The surface this antibody Fv covers on CsgE, a curli production assembly/transport component from Flavobacterium, consists of strands, their adjoining loops and part of a helix. Aromatic and aliphatic side chains lie there among arginines and acidic residues. All structures and binding outcomes described here are model predictions, and experiments might show something different.

The target sequence is: MRGIITDDTKTKMGKDFYDRYYYKYNDIGINADKIVTIGEEYSFARNTAITVSIDNEVIYEFLARPDDEFLDAVAEESVNATFTYLKEKEKERKYFTQY

The starting Fv, numbered sequentially along each chain, is: VH: QVQLVQSGAEVKKPGASVKVSCKASGYTFTWYYINWVRQAPGQGLEWMGWIDAFDGDTDYAQKVQGRVTMTADTSTSTAYMDLRSLRSDDTAVYYCARDNLTSVFPTMVVWGQGTTVTVSS VL: DIVMTQTPLSLSVTPGQPASISCKSSQSLQYSERHRLLYWYLQKPGQPPQLLIYEASNRASGVPDRFSGSGSGTDFTLKISRVEAEDVGIYYCMQSRQSPYTFGQGTKVEIK

Computed backbone of the complex, before any changes:
């Protein structure tokens, strides 16, 4: 019943974030029909930007750091951003009364 | 809450050095870059560089390259900017500034109060 | 270095009236399809700068919705829909598309 989370990361740090996101996403019990994609973009020479996307829309992004507390914080924030996004999309469907 | 508190005003002679401190509190110091920006009297803002508090990596504006050293002491959560071979046109207010957590690019959200450095003969 | 040019350099505005500030860069500030590396700061008298707008059009936390940013490429605009007394100060645009990061000359906004 849980949604699918796709791992498009390329680095160890990206995969570490994916693992944390995955556990927090499932722990919250989000029930969605959307596919969430965890990806990476090259931002600066030494840093990777990690993205969380739904329907090809980036809903959360940050510069990754190899710090466990940091990765836990952004994983929690990004799961909350996912929840907020999905609630707003469901609210839009309810209020779009068609003819 | 999140604060950057800078050291006090300095008066220096040409050729001297100055080291400005920027004490961070209310957040995890090593997660963020610290930028340094200065403002000469009656003038605009000039970016000097940043330091990554995580590993000490830096990027300096070419105009001050070779005269500036930026450092970070993680045990005291304090960033430092050391400017050497001072000239009269280094007279300015010097600011430190920190990014947001989720900024992908520099946004300089939290600023210190500024440190006035006067270079006069 | 990317040169940032603001116009006007000074504005005198009647309270409650709109204001508009232009910022032009010597090179495109587009980093990707999603990132325009242009920022707006306000420096009130005797204070450090404060962030108003990040990435061209996003209001920073706590910034009133009367402030809006727009633009792309090399041409950017900050608008204040209704100028209030607390909006007095010097407005700067800044780019982070390449090092060194550079600011516009500033636009001084005063109440008339």
């Amino acid at each position: 019943m849980r949604g699918i989370i796709t791992d498009d990361t390329k680095t160890k740090m990206g995969k570490d974030f994916y693992d944390r996101y995955y556990y927090k996403y499932n722990d919250i019990g989000i029930n969605a029909d959307k596919i969430v994609t965890i990806g990476e973009e090259y931002s600066f020479a030494r840093n990777t930007a990690i993205t969380v996307s739904i329907d090809n829309e980036v809903i959360y992004e940050f510069l990754a750091r190899p710090d466990d507390e940091f990765l836990d914080a952004v994983a929690e924030e990004s799961v909350n951003a996912t929840f907020t996004y999905l609630k707003e999309k469901e609210k839009e469907r309810k209020y779009f009364t068609q003819y | 809450q999140v604060q950057l508190v800078q050291s006090g005003a300095e008066v220096k002679k040409p050729g001297a050095s100055v080291k400005v401190s920027c004490k961070a509190s209310g957040y995890t110091f090593t997660w963020y870059y610290i930028n340094w920006v200065r403002q000469a009297p009656g003038q605009g803002l000039e970016w000097m560089g940043w330091i990554d508090a995580f590993d000490g990596d830096t990027d300096y504006a070419q105009k001050v390259q070779g005269r500036v050293t930026m450092t970070a002491d993680t045990s005291t959560s304090t960033a430092y900017m050391d400017l050497r071979s001072l000239r009269s046109d280094d007279t300015a207010v010097y600011y430190c500034a920190r990014d947001n957590l989720t900024s992908v690019f520099p946004t300089m959200v939290v600023w210190g109060q500024g440190t006035t450095v006067t270079v006069s003969s | 270095d990317i040169v940032m040019t603001q116009t006007p350099l000074s504005l005198s505005v009647t309270p409650g009236q709109p204001a508009s500030i232009s910022c032009k860069s010597s090179q495109s500030l587009q980093y990707s399809e999603r990132h325009r590396l242009l920022y707006w700061y306000l420096q009130k008298p005797g204070q450090p700068p404060q962030l108003l707008i990040y990435e061209a059009s996003n209001r920073a936390s706590g910034v009133p919705d009367r402030f809006s940013g727009s633009g792309s490429g090399t041409d950017f605009t900050l608008k204040i829909s209704r100028v209030e007394a607390e909006d007095v100060g010097i407005y700067y645009c800044m780019q982070s598309r390449q090092s060194p990061y550079t600011f516009g000359q500033g636009t001084k906004v005063e109440i008339k």

At the outset, heavy-chain CDR-H3 lies across the target's strands, CDR-H1 reaches the helix, and CDR-H2 pairs aspartates with target R46 and R65. Light-chain CDR-L1 meets target E41 and E61. Each round alters the best design so far, called the incumbent.

Round 1 combines heavy-chain W31F and P106T, and underperforms the starting design in silico. W31 hydrogen-bonds to target R65 and D67 and rests against E69, F70 and A73, while heavy-chain P106 touches target F44. Phenylalanine lacks the indole NH and threonine adds polarity, but the variant has no reliable pose to show which matters.

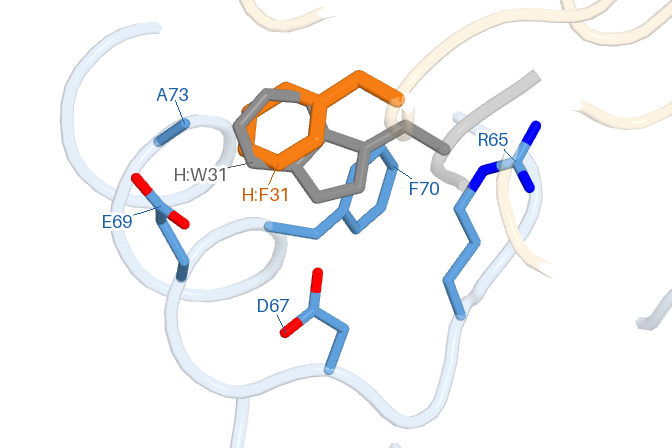
Heavy-chain W31F beside target R65, D67, E69, F70 and A73, with the old side chain gray, the new orange and the target blue. Throughout, dashed lines are the polar contacts of just the one model drawn; the text follows the consensus of the predictions, so the two can differ.

In round 2, light-chain Y31F with E33D outperforms the incumbent in silico and replaces it. Y31 hydrogen-bonds to the backbone of target Y42, whereas the phenylalanine leans on target F44. Neither acid at position 33 makes a lasting contact. Aromatic packing may suit this spot better, though the replacements are not tested separately.

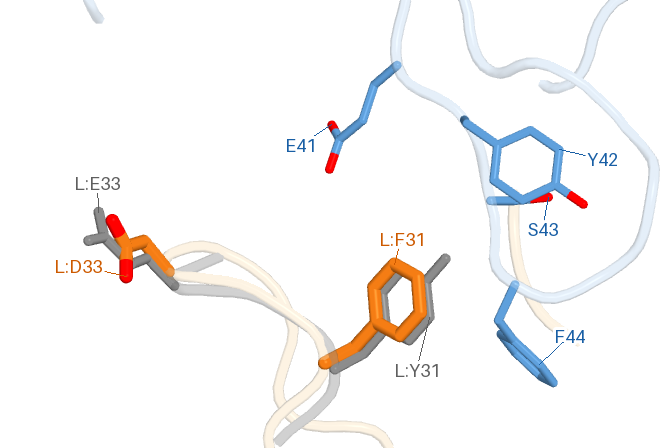
Light-chain Y31F and E33D with target E41, Y42, S43 and F44.

Round 3 tries heavy-chain F105H alone, which underperforms by a wide margin in silico. The phenylalanine only grazes target S43 and F44, yet the histidine variant cannot be placed with confidence. Such light contact does not explain the loss; perhaps the nonpolar ring supports the shape of CDR-H3.

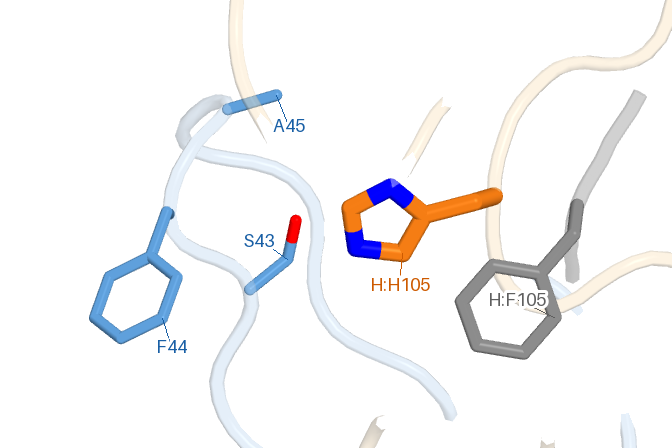
Heavy-chain F105H near target S43, F44 and A45.

Round 4 pairs heavy-chain W31R with F105H and also greatly underperforms in silico. Arginine removes the indole lying against the target helix, and no dependable pose emerges. Since F105H is damaging alone, the arginine's share is unknown.

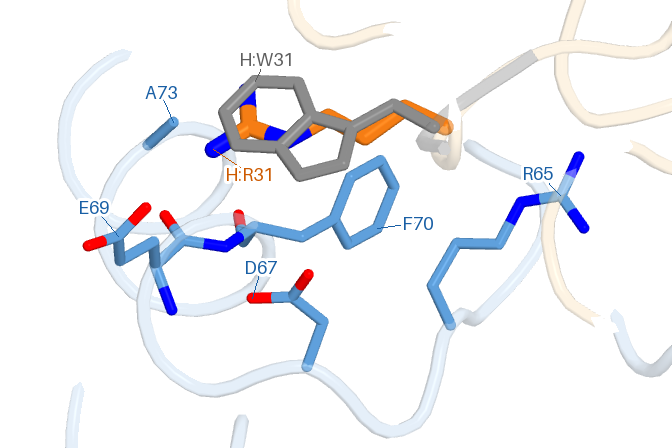
Heavy-chain W31R, overlaid on the earlier pose, with target R65, D67, E69, F70 and A73.

With heavy-chain Y33F and D99N, round 5 outperforms the incumbent in silico, and both are kept. Position 33 trades a hydrogen bond to target N47 and contact with R65 for packing against L63, a plausible partner for a nonpolar ring. Position 99 has no stable target contact before or after, so any contribution is probably indirect. The gain comes although light-chain H35 loses its hydrogen bond to target E61.

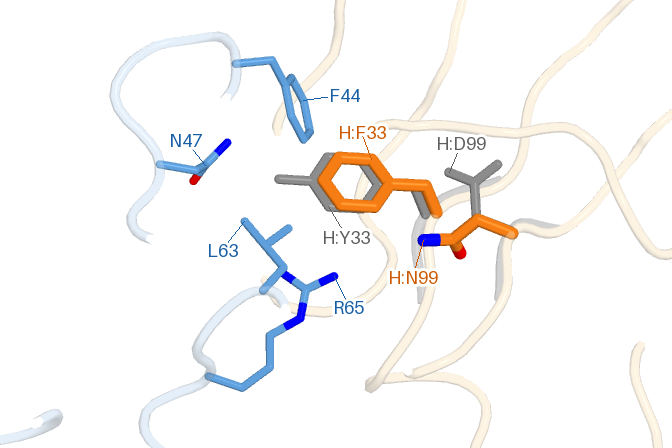
Heavy-chain Y33F and D99N with target F44, N47, L63 and R65.

Round 6 introduces heavy-chain W31H and D52Y, and underperforms severely in silico. Histidine gains a hydrogen bond to the backbone of target F70 but loses D67 and A73. Tyrosine hydrogen-bonds to target R65 and lies against it, replacing the aspartate's salt bridge. The smaller ring at 31, the lost charge pair or both may be responsible.

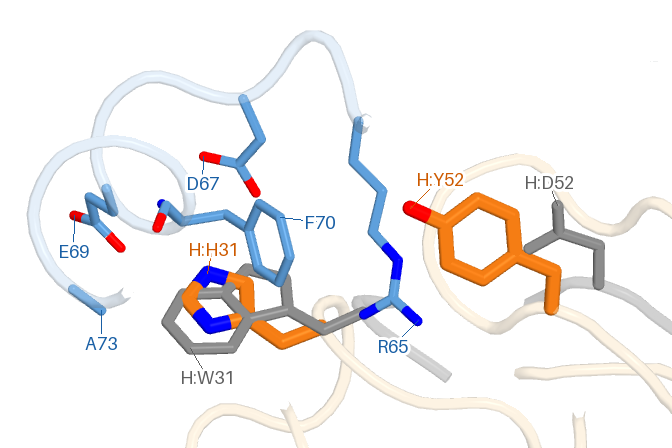
Heavy-chain W31H and D52Y with target R65, D67, E69, F70 and A73.

Heavy-chain P106I and light-chain Q30R, in round 7, outperform the incumbent in silico and are carried forward. Isoleucine, like proline, touches target F44, while light-chain position 30 makes no persistent contact either way. Nearby, heavy-chain L101 gains a backbone-to-backbone hydrogen bond with target L63, and heavy-chain W50 and V104 reach target A45 and L63, respectively. Heavy-chain F33, L101 and F105 let go of target L63, V74 and F44, in that order. Removing proline may allow CDR-H3 to settle differently.

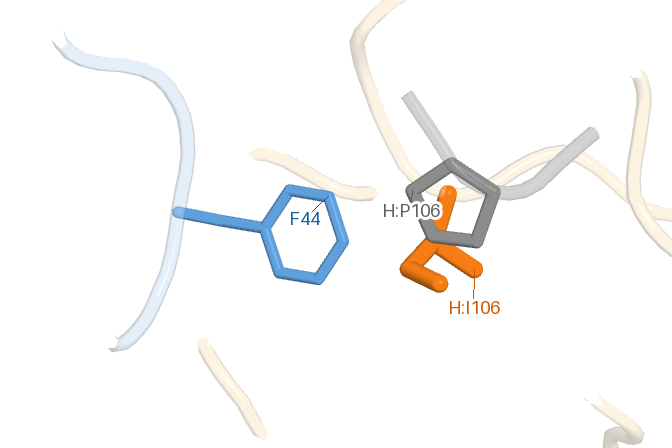
Heavy-chain P106I beside target F44.

Round 8 makes one replacement, heavy-chain S103V, which outperforms in silico and becomes the incumbent. Serine brushes target L63, and valine has no steady target contact, so the benefit appears indirect, possibly through a branched side chain restricting the loop. Heavy-chain F33 now packs against target L63 and R65, and heavy-chain W31 against target D67, while heavy-chain V104 leaves L63.

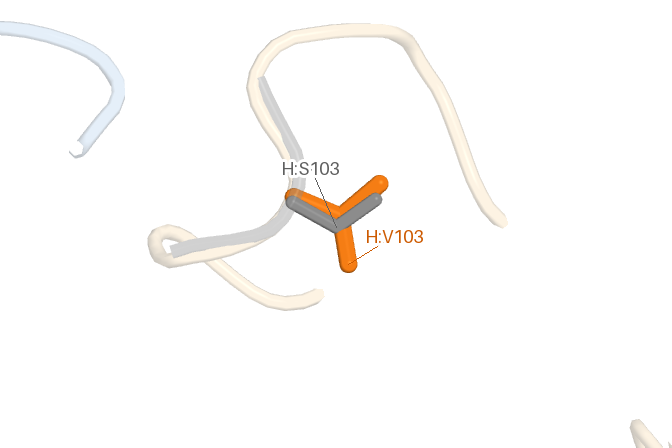
Heavy-chain S103V, with no target residue close enough to draw.

Round 9, heavy-chain D57K with T102N, underperforms in silico. Asparagine turns a glancing contact into packing against target Y60. Lysine hydrogen-bonds to the backbone of target A45 but forfeits the salt bridge to R46. Placing a positive charge near that arginine is a likely cost, though it is not isolated.

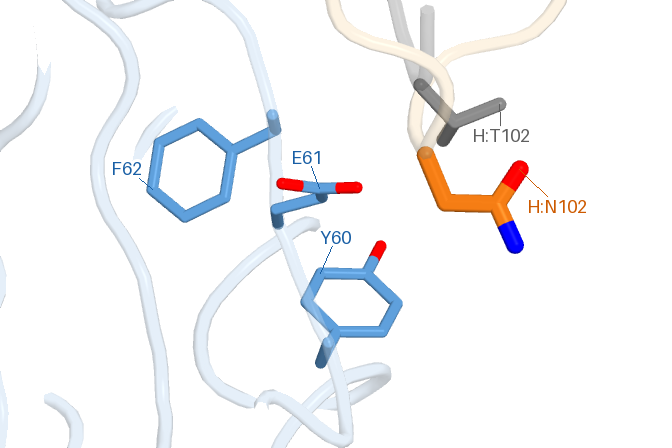
Heavy-chain T102N near target Y60, E61 and F62.

In round 10, heavy-chain L101V and I106M roughly match the incumbent in silico, so it stays. Valine retains the backbone hydrogen bond to target L63 and contact with R65 and F70, while losing the packing against L63. Methionine still meets target F44. Both positions seem to allow some variety in nonpolar shape.

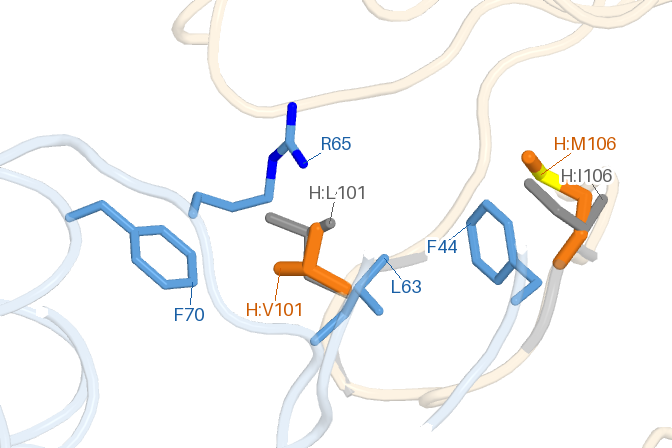
Heavy-chain L101V and I106M with target F44, L63, R65 and F70.

Round 11 brings heavy-chain T102S together with light-chain R34N and underperforms heavily in silico. The threonine only skims target Y60, E61 and F62, whereas the arginine forms salt bridges with target E41 and E61 and touches V58. A short, neutral asparagine cannot supply those bridges, which suggests a cause, but no trustworthy pose is available to support it.

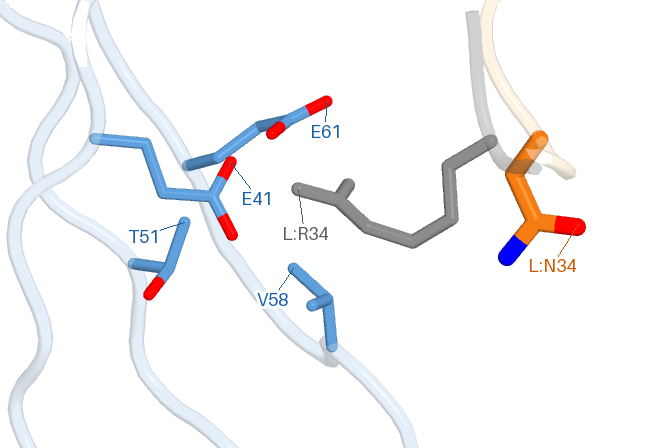
Light-chain R34N, overlaid on the earlier pose, with target E41, T51, V58 and E61.

Heavy-chain T30W and T102M leave round 12 about level with the incumbent in silico, and neither is adopted. Where the threonines make only faint contact, tryptophan hydrogen-bonds to target D67 and methionine lies against target Y60 and F62. Added contacts evidently need not improve predicted binding.

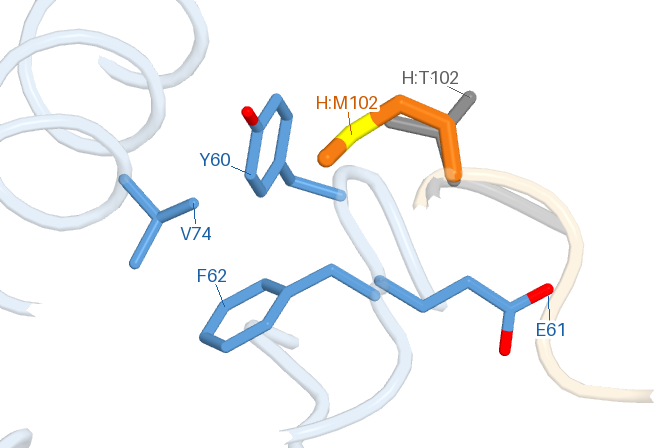
Heavy-chain T102M with target Y60, E61, F62 and V74.

Round 13 enlarges two heavy-chain residues through L101Y and V104L, and the result underperforms in silico. Both keep their backbone hydrogen bonds. Tyrosine exchanges packing against target L63 and R65 for V74 and a hydrogen bond to E77, while leucine adds target L63. Among other shifts, heavy-chain F33 loses target L63 and light-chain F31 loses target Y42, hinting that the extra bulk displaces neighbours.

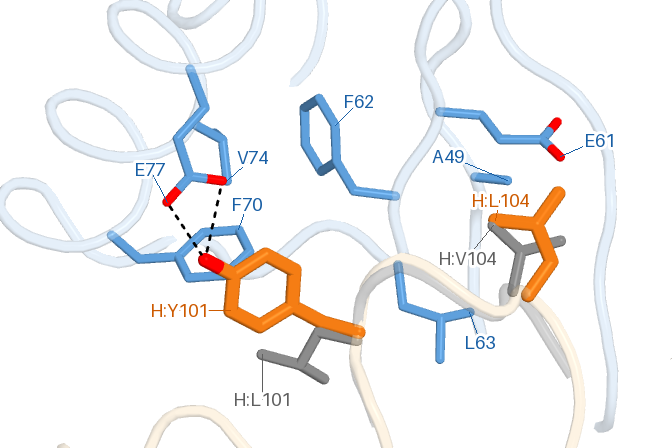
Heavy-chain L101Y and V104L with target A49, E61, F62, L63, F70, V74 and E77.

In round 14, heavy-chain F33V plus light-chain Y101W underperforms sharply in silico. The phenylalanine contacts target F44, L63 and R65, but valine scarcely reaches R65. Tryptophan engages target F44 more fully than tyrosine, while heavy-chain W50 and I106 lose it. Heavy-chain V104 gains target L63 but loses its hydrogen bond to S43. A gap at one site and crowding at the other could both contribute.

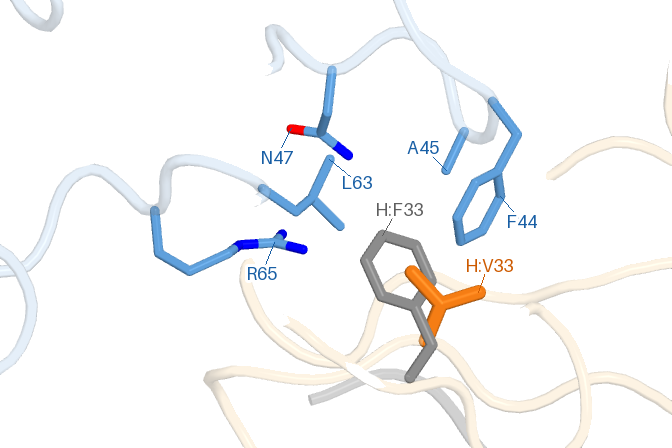
Heavy-chain F33V with target F44, A45, N47, L63 and R65.

Round 15 tests heavy-chain W31L with F105H, a combination that greatly underperforms in silico. Leucine cannot offer the indole's hydrogen bond to target D67, and histidine replaces a ring now resting on target S43. The pose is uncertain, and F105H again obscures the effect at position 31.

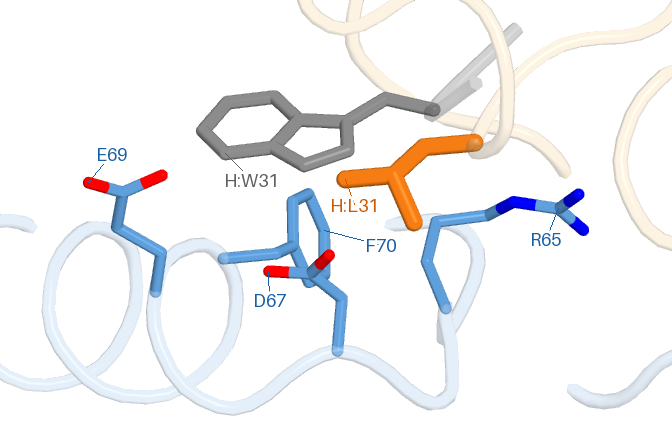
Heavy-chain W31L, overlaid on the earlier pose, with target R65, D67, E69 and F70.

For round 16, heavy-chain V104H and I106L together underperform in silico. Histidine adds hydrogen bonds to target S43 and E61 and touches E41 and L63, but gives up F62. Leucine hardly reaches target F44, against which isoleucine packs. The new polar contacts may not repay the lost nonpolar fit.

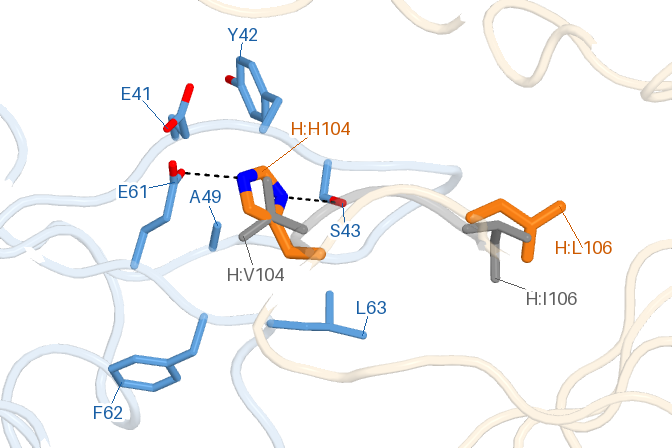
Heavy-chain V104H and I106L with target E41, S43, A49, E61, F62 and L63.

The best design overall is the incumbent from round 8, which far outperforms the start in silico and has a confidently predicted interface. It carries heavy-chain Y33F, D99N, S103V and P106I, and light-chain Q30R, Y31F and E33D.

Its sequence is: VH: QVQLVQSGAEVKKPGASVKVSCKASGYTFTWYFINWVRQAPGQGLEWMGWIDAFDGDTDYAQKVQGRVTMTADTSTSTAYMDLRSLRSDDTAVYYCARNNLTVVFITMVVWGQGTTVTVSS VL: DIVMTQTPLSLSVTPGQPASISCKSSQSLRFSDRHRLLYWYLQKPGQPPQLLIYEASNRASGVPDRFSGSGSGTDFTLKISRVEAEDVGIYYCMQSRQSPYTFGQGTKVEIK

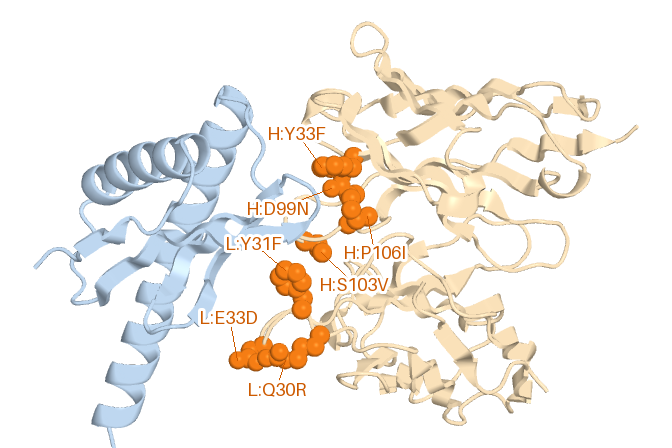
The final complex, with the target pale blue, the binder pale orange and side chains that differ from the start as orange spheres.

For this target, the predictions favor a nonpolar centre flanked by complementary charges. Heavy-chain F33, W50 and I106 gather around target F44, and light-chain F31 covers target Y42. Modest aliphatic side chains at heavy-chain 101 and 104 pack against the target while their backbones hydrogen-bond to its L63 and S43. Heavy-chain W31 spans target D67 and the helix. Acids at heavy-chain 52 and 57 meet target R65 and R46, and light-chain R34 bridges target E41 and E61.

Single replacements support valine over serine at heavy-chain 103 and phenylalanine over histidine at 105, although neither position makes much contact. More tentatively, because the evidence comes from paired replacements, the predictions favor keeping the salt bridges, preserving the rings at heavy-chain 31 and 33, and avoiding added bulk or polarity at heavy-chain 101 and 104.